# Designing a nanobody against a YceI-like protein

The target is the lipid/polyisoprenoid-binding YceI-like domain-containing protein from leotiomyceta.

Target sequence: MLRKFLILLCYSAAGALATKGVFNPPKGTSFLTIDYRVGFPMNVTTLDGEVAAVPIVSGTIKGRFNGHIVQNVSSSLEGELESDRGVFTSFDARYLFENDDGERILATVLGATSYSSKDLHGLGYATLRTTIKGLEWVNTAMFVAEWMGRYGGRGAEIEIFELTTGGRIDCDPIHAAFPPS

Starting nanobody, numbered sequentially along its chain: QVQLVESGGGLVQPGGSLRLSCAASGFDFDKYSMNWVRQPPGKGLEWVSGILQRVNIKTYADSVEGRFTIIRDNDKKMVYLQMTSLKTEDTAVYYCAKDKGWPPSLIGNLGYLDSEGQGTQVTVSS

Modelled complex:
Amino acid sequence: MLRKFLILLCYSAAGALATKGVFNPPKGTSFLTIDYRVGFPMNVTTLDGEVAAVPIVSGTIKGRFNGHIVQNVSSSLEGELESDRGVFTSFDARYLFENDDGERILATVLGATSYSSKDLHGLGYATLRTTIKGLEWVNTAMFVAEWMGRYGGRGAEIEIFELTTGGRIDCDPIHAAFPPS
Amino acid sequence: QVQLVESGGGLVQPGGSLRLSCAASGFDFDKYSMNWVRQPPGKGLEWVSGILQRVNIKTYADSVEGRFTIIRDNDKKMVYLQMTSLKTEDTAVYYCAKDKGWPPSLIGNLGYLDSEGQGTQVTVSS
Repeated sequence: MLRKFLILLCYSAAGALATKGVFNPPKGTSFLTIDYRVGFPMNVTTLDGEVAAVPIVSGTIKGRFNGHIVQNVSSSLEGELESDRGVFTSFDARYLFENDDGERILATVLGATSYSSKDLHGLGYATLRTTIKGLEWVNTAMFVAEWMGRYGGRGAEIEIFELTTGGRIDCDPIHAAFPPS
Repeated sequence: QVQLVESGGGLVQPGGSLRLSCAASGFDFDKYSMNWVRQPPGKGLEWVSGILQRVNIKTYADSVEGRFTIIRDNDKKMVYLQMTSLKTEDTAVYYCAKDKGWPPSLIGNLGYLDSEGQGTQVTVSS
């Protein structure tokens, strides 16, 4: 049953007649969302431009983990990125997540934010580290983060997705698939 | 020392227009994002519009989008707010504000403002 379903999905993707490659696109599965607010930045002028240290004041986490961002130790570093394609900032964040039981996840995000007249939007690579029972698998998993904010507020939303293989286009099996099962 | 001087306020009827001006001095004007904020009677400050340094990206609060235009003249070190289709809820003291110039994600964050001027009164009433 399950093997039969997976074979159909593989051939369905090949039938889309997209640009030929080796792998189907990776798949993202929602892991958690964060609705957060930032505090006042402290800025540093560097040889390559300004970098802001932006603290987190509050953050509500929902999903496969429910809790909050720990303030005072959670922040992002946001620097200039040169681009001929628009306005971008680097985004280098470290967060400590905590639930009501005092259990913790250490999270990092490394990516970039794009800016328009209406909003800001970003994508990045994320890591999660923890010993929480039932979540040990996150230590070796691959994650991506996506975030969006609007001007005039102090908040934004982040969603973290687990990244998994889409499999090979030719349907040859991947025996050491990442992450391992 | 940073100085921001607003002008161009006044009394106008609903549906009318005004253009606010802000003269800036005492800092490297080109390096900073400039903003307009307002204080309605008996209320706290609210952000109205911002313009990013180095690029011509203009941002607006939802309540004024399509009616207000922010304009920056780096040669004259001036910021303008062209207001049209004014409503009674636009009545406020309007301030020109300099932020810390970085990061752009904080444009419109009132706690991020580095300094602001004395303000100019806009009154919209019949």

Every structure and every change in binding described here comes from computation, not measurement.

## The CDR3 loop and the CDR2 region

What happens on changing binder serine 105 to tryptophan, where the serine hydrogen-bonds to target Glu78 and touches Tyr115?

Prediction: Computed binding goes up, and this design becomes the current lead. Tryptophan keeps both contacts and adds target Val38, Pro41, Val54 and Leu120. Its ring may suit this largely nonpolar patch better than a hydroxyl does.

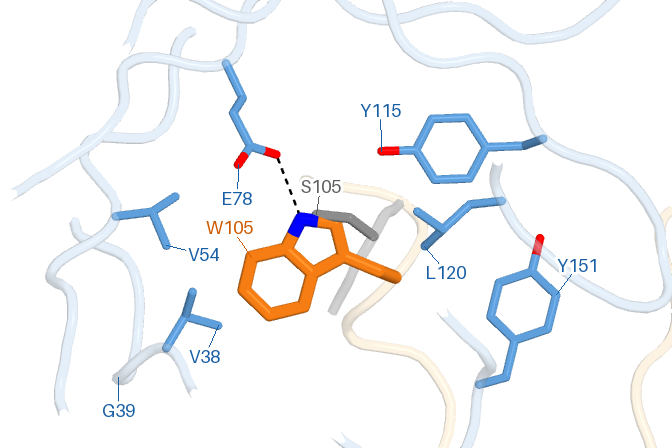
Serine 105 (gray) to tryptophan (orange), with target Val38, Val54, Glu78, Tyr115 and Leu120 in blue. In every panel, a dashed line is a polar contact in that particular model; the discussion ignores those that don't recur across predictions.

Binder Pro104 rests against target Thr89 and Tyr115. What does proline 104 to threonine do?

Prediction: The design scores far below the current lead and cannot be placed reliably on the target. Proline's rigid ring may help hold the loop's shape.

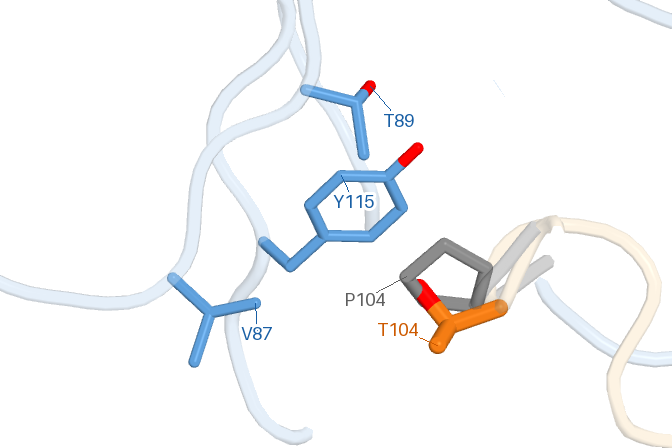
Proline 104 to threonine, beside target Val87, Thr89 and Tyr115.

What about binder isoleucine 57 to threonine, where the isoleucine touches target Val87, Ser116 and Ser117?

Prediction: Computed binding goes down. Threonine keeps only the Ser117 contact, probably because it is too short and polar to cover Val87.

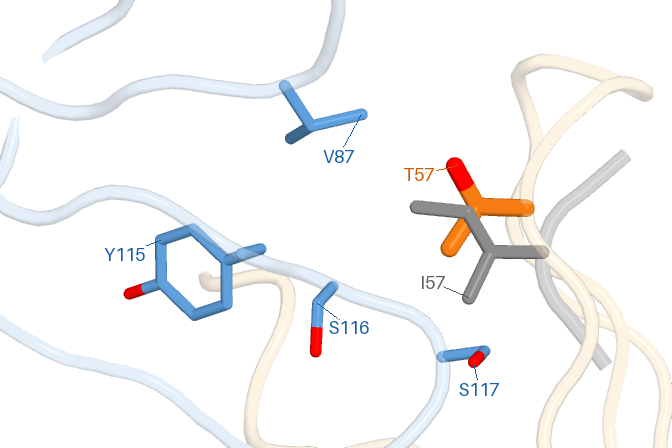
Isoleucine 57 to threonine, near target Val87, Ser116 and Ser117.

How does the binder fare with glutamine 53 to glutamate, proline 104 to lysine and isoleucine 107 to leucine? Gln53 has no lasting partner, Pro104 meets target Thr89 and Tyr115, and Ile107 touches target Tyr151 and shares a backbone hydrogen bond with Gly152.

Prediction: It scores far below the current lead. Neither Glu53 nor Lys104 holds a contact, and Leu107 retains only the backbone bond. Losing the proline is a plausible cause, though not isolated here.

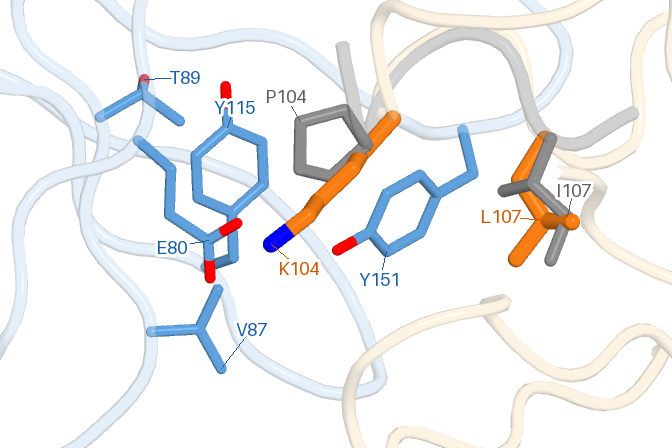
Isoleucine 107 to leucine and proline 104 to lysine, with target Thr89, Tyr115 and Tyr151.

What follows from binder threonine 59 to serine, tryptophan 102 to tyrosine and tryptophan 105 to valine? Thr59 touches target Ser117 and Tyr151, and Trp105 covers the patch around target Val54. Trp102 hydrogen-bonds with target Asn43, Glu50 and Glu78 while lying against Gly79, Glu80 and Thr89.

Prediction: Computed binding goes down sharply, and no dependable pose emerges. Shrinking both tryptophans may remove too much contact surface, but the three effects cannot be separated.

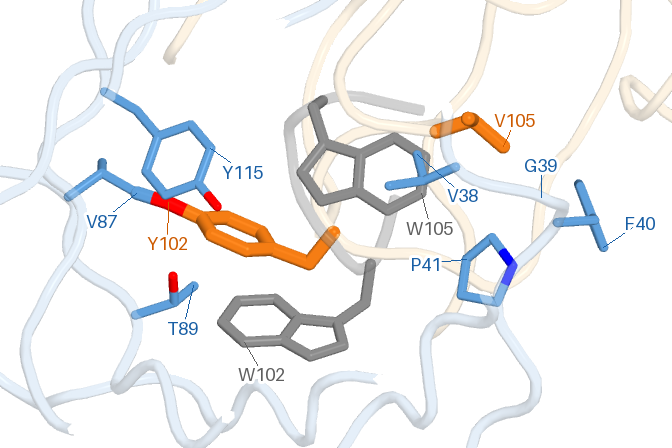
Tryptophan 102 to tyrosine and tryptophan 105 to valine, with target Val38, Pro41, Thr89 and Tyr115.

And binder isoleucine 57 to phenylalanine, tryptophan 102 to tyrosine and proline 104 to asparagine? The old residues' target partners include Val87, Glu80 and Tyr115, respectively.

Prediction: This design scores far below the current lead, its placement uncertain. It disturbs two positions already sensitive to single substitutions, so the tyrosine alone cannot be blamed.

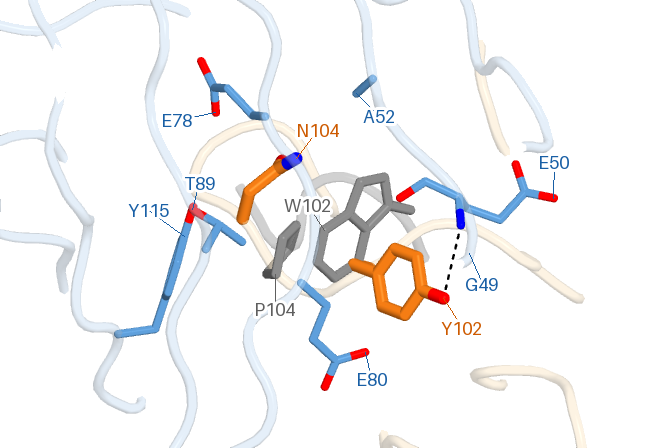
Tryptophan 102 to tyrosine and proline 104 to asparagine, near target Glu50, Glu80, Thr89 and Tyr115.

## Loop positions 102 and 105

Binder Trp102 lies across two target strands, hydrogen-bonding to their backbone at Glu50 and Glu78. What does tryptophan 102 to glutamine do alone?

Prediction: Computed binding goes down steeply, with no trustworthy pose. Glutamine can also donate hydrogen bonds, which suggests that the broad ring matters.

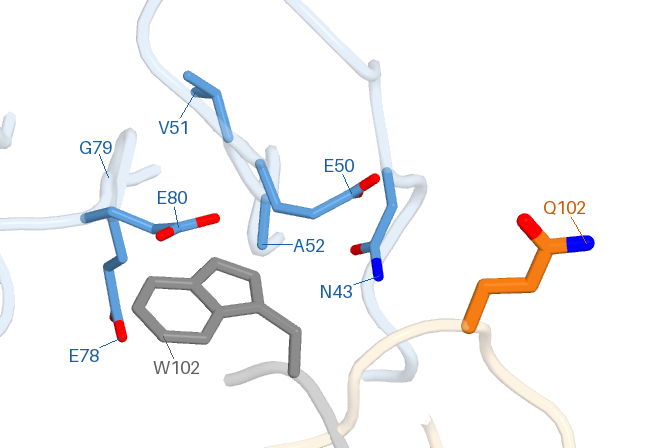
Tryptophan 102 to glutamine, laid onto the earlier design's pose, with target Asn43, Glu50, Glu78 and Glu80.

What comes of binder tryptophan 105 to glycine, where the ring touches target Val38, Pro41, Val54, Tyr115 and Leu120 and hydrogen-bonds to Glu78?

Prediction: The design scores about level with the current lead, which stays. Glycine only grazes target Tyr115, Leu120 and Tyr151, while binder Pro103 gains target Val54 and binder Asn109 gains target Gly153. The loop may adjust, but the contacts do not fully explain this tolerance.

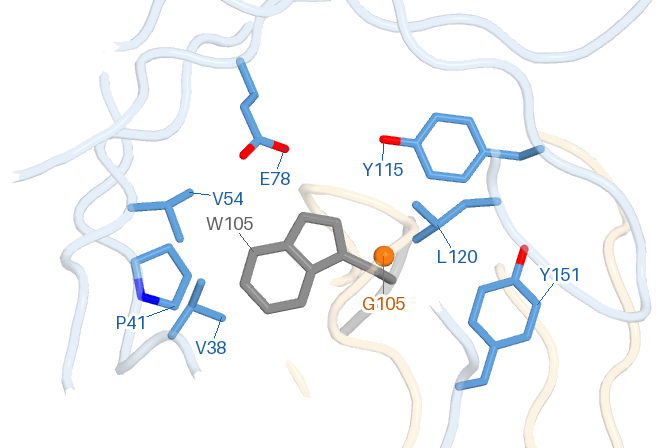
Tryptophan 105 to glycine, among target Val38, Pro41, Val54, Tyr115 and Leu120.

How about binder tryptophan 102 to asparagine, where the ring rests on target Glu50, Gly79, Glu80 and Thr89?

Prediction: It scores far below the current lead and finds no convincing placement. As with glutamine, a small amide seems unable to replace the aromatic surface.

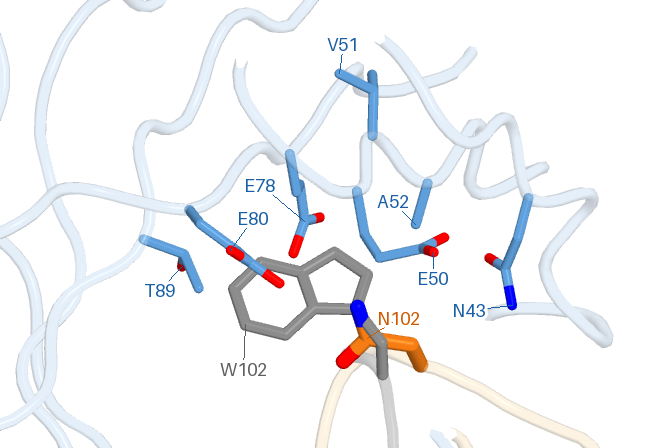
Tryptophan 102 to asparagine, beside target Glu50, Glu78, Glu80 and Thr89.

Binder Trp105 spans the target's nonpolar patch and reaches its Glu78. What does tryptophan 105 to methionine bring?

Prediction: Computed binding goes down. Methionine touches only target Val38 and Leu120 and lacks the hydrogen bond. Since glycine is tolerated, an awkward fit is a likelier cause than lost contacts alone.

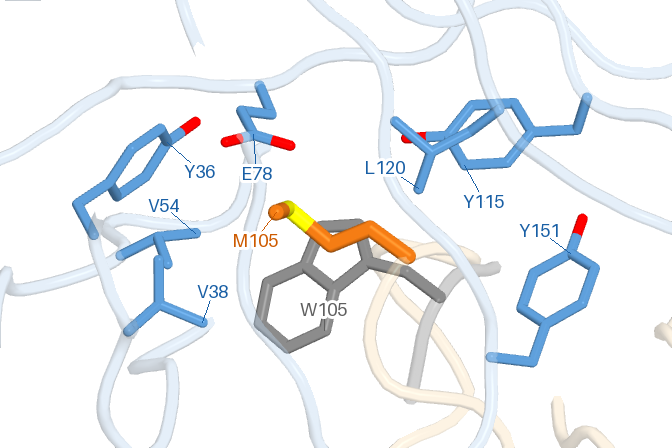
Tryptophan 105 to methionine, with target Val38, Glu78 and Leu120.

## The edge near target Tyr151

What happens with binder threonine 59 to isoleucine, isoleucine 107 to leucine and asparagine 109 to aspartate? Thr59 touches target Ser117 and Tyr151, Ile107 meets target Tyr151 and Gly152, and Asn109 just brushes target Gly153.

Prediction: The design scores above the current lead and replaces it, carrying all three substitutions forward. Ile59 keeps both contacts, Leu107 keeps Tyr151 but loses the Gly152 bond, and Asp109 forms a salt bridge with target Arg154. The charge pair is a plausible contributor, though no design tests it alone.

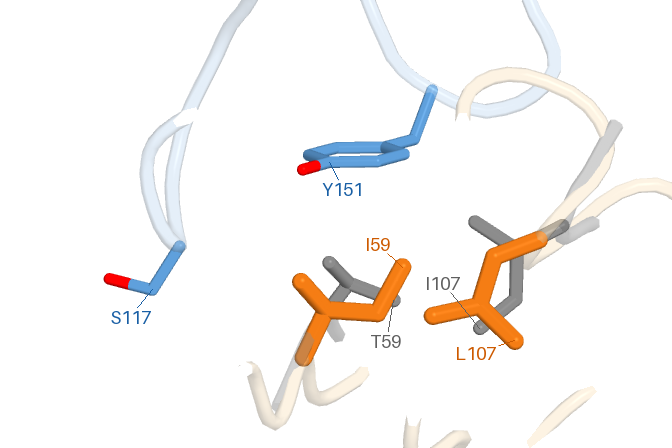
Threonine 59 to isoleucine and isoleucine 107 to leucine, beside target Ser117 and Tyr151.

## Around target Pro41 and Ser117

What of binder isoleucine 57 to threonine, tryptophan 102 to tyrosine and proline 103 to tyrosine? Ile57 touches target Val87, Tyr115 and Ser116, Trp102 spans the strands around target Glu50 and Glu80, and Pro103 meets target Pro41 and Ala52.

Prediction: Computed binding goes down. Thr57 keeps only Ser116, and Tyr102 only Glu50 and Glu80. Tyr103 adds target Val54 and a hydrogen bond to Glu78, perhaps partly offsetting those losses.

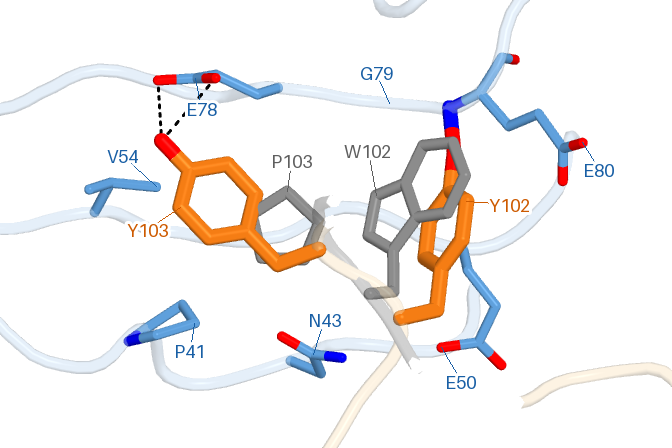
Tryptophan 102 to tyrosine and proline 103 to tyrosine, with target Pro41, Glu50, Val54, Glu78 and Glu80.

With binder Pro103 sitting on target Pro41 and Ala52, what does proline 103 to alanine do?

Prediction: Computed binding goes up, making this the current lead. Alanine hardly contacts Pro41, but binder Trp105 now lies against target Ala52 and Glu78, and binder Leu106 reaches target Phe40. A small nonpolar residue may let its neighbors settle closer.

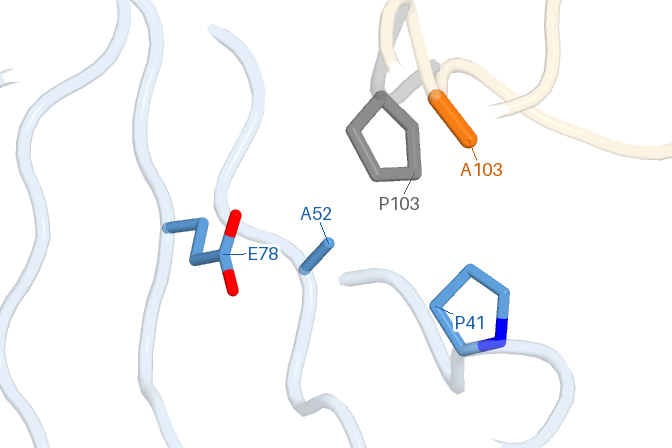
Proline 103 to alanine, near target Pro41, Ala52 and Glu78.

How do binder isoleucine 57 to tryptophan, lysine 58 to glutamine and tryptophan 105 to isoleucine fare together? Ile57 touches target Val87, Tyr115 and Ser116, the Lys58 backbone hydrogen-bonds to target Ser117, and Trp105 covers target Pro41, Ala52, Val54, Glu78 and Tyr115.

Prediction: The design scores far below the current lead. Trp57 loses Tyr115, Gln58 only skims Ser117, and Ile105 meets target Leu120 and Gly155 instead. Poorer fit at any of these sites could contribute.

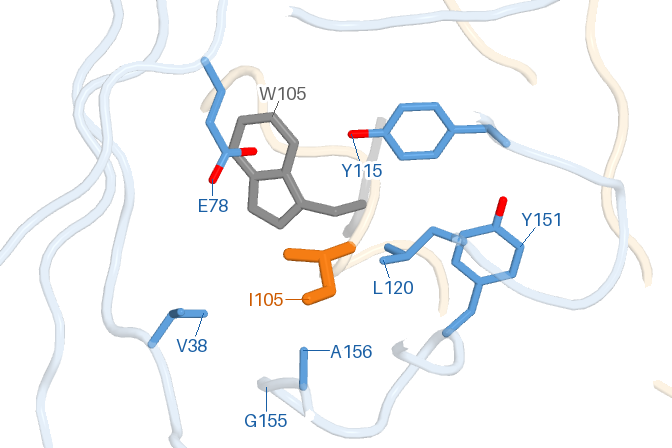
Tryptophan 105 to isoleucine, with target Glu78, Tyr115, Leu120 and Gly155.

What about binder lysine 58 to threonine, where the lysine hydrogen-bonds to target Ser117?

Prediction: Computed binding is essentially unchanged, and the current lead keeps its lysine. Threonine makes the same bond, presumably because it comes from the backbone.

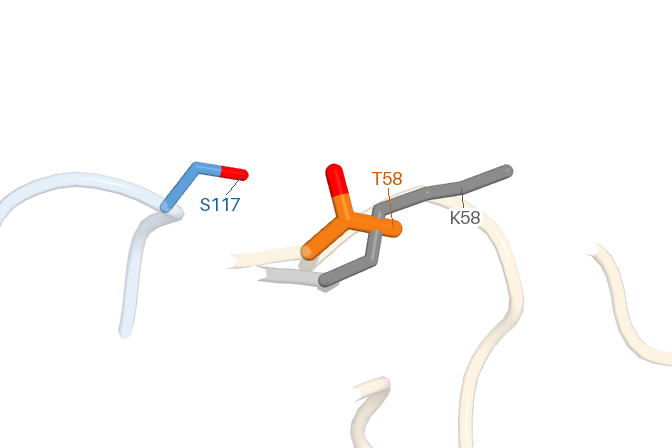
Lysine 58 to threonine, beside target Ser117.

Binder Ala103 makes only glancing contact with target Pro41. What does alanine 103 to serine do?

Prediction: Computed binding goes down sharply. Serine presses against Pro41, while binder Trp105 trades target Pro41 and Ala52 for other partners and binder Trp102 loses target Glu50. The polar hydroxyl may disturb how the loop sits.

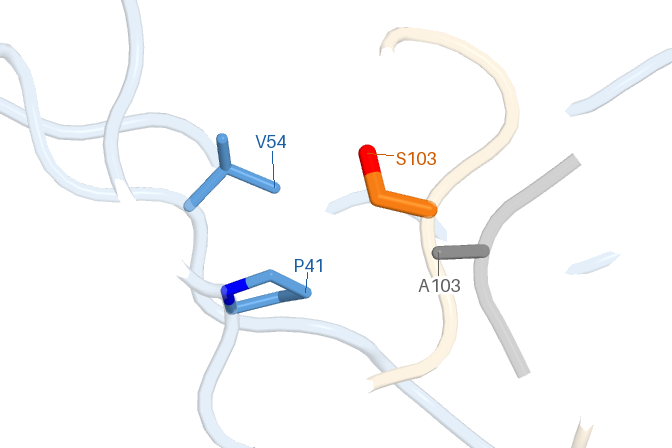
Alanine 103 to serine, near target Pro41 and Val54.

What results from binder tryptophan 105 to serine, now that the ring touches target Pro41, Ala52, Val54, Glu78 and Tyr115?

Prediction: The design scores far below the current lead. Serine scarcely reaches target Glu78, Tyr115 and Leu120, the pose shifts, and binder Lys58 and Leu106 lose their contacts with target Ser117 and Phe40, respectively. The loop may depend more on this ring after the intervening substitutions.

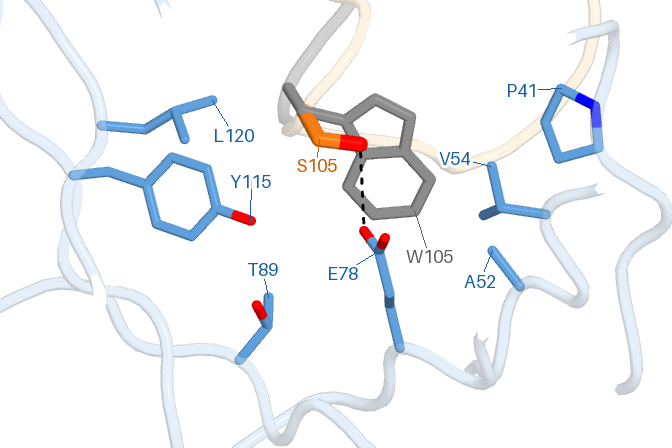
Tryptophan 105 to serine, among target Pro41, Ala52, Val54, Glu78 and Tyr115.

## The interface as a whole

The best design scores far above the start and has a confidently predicted interface. It carries threonine 59 to isoleucine, proline 103 to alanine, serine 105 to tryptophan, isoleucine 107 to leucine and asparagine 109 to aspartate.

Final sequence: QVQLVESGGGLVQPGGSLRLSCAASGFDFDKYSMNWVRQPPGKGLEWVSGILQRVNIKIYADSVEGRFTIIRDNDKKMVYLQMTSLKTEDTAVYYCAKDKGWAPWLLGDLGYLDSEGQGTQVTVSS

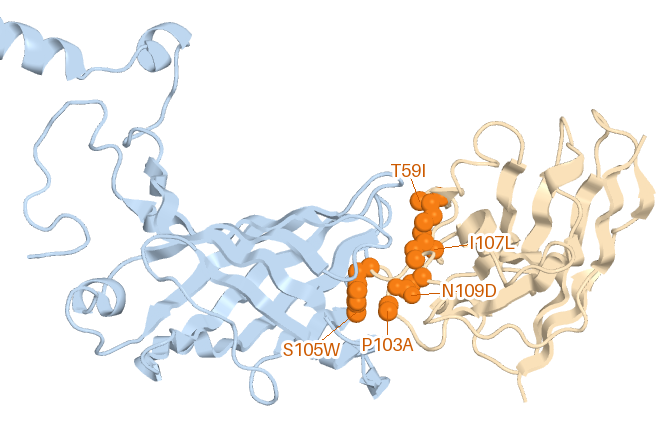
The final complex, with the target pale blue, the binder pale orange and side chains that differ from the start as orange spheres.

The predictions favor a binder loop built around two tryptophans: Trp102 across the target strands bearing Glu50 and Glu80, and Trp105 on target Pro41, Ala52, Val54 and Tyr115. Between them, they favor a small nonpolar alanine at 103 and a rigid proline at 104. Nearby, binder Ile57 supplies nonpolar cover for target Val87, while binder position 58 bonds through its backbone and accepts lysine or threonine. Binder Ile59 and Leu107 against target Tyr151, with binder Asp109 opposite target Arg154, are supported only as a group.

The predictions disfavor amide side chains at binder position 102, serine at 103, threonine at 57 or 104, and methionine or serine at 105, although glycine is tolerated at 105 in an earlier lead.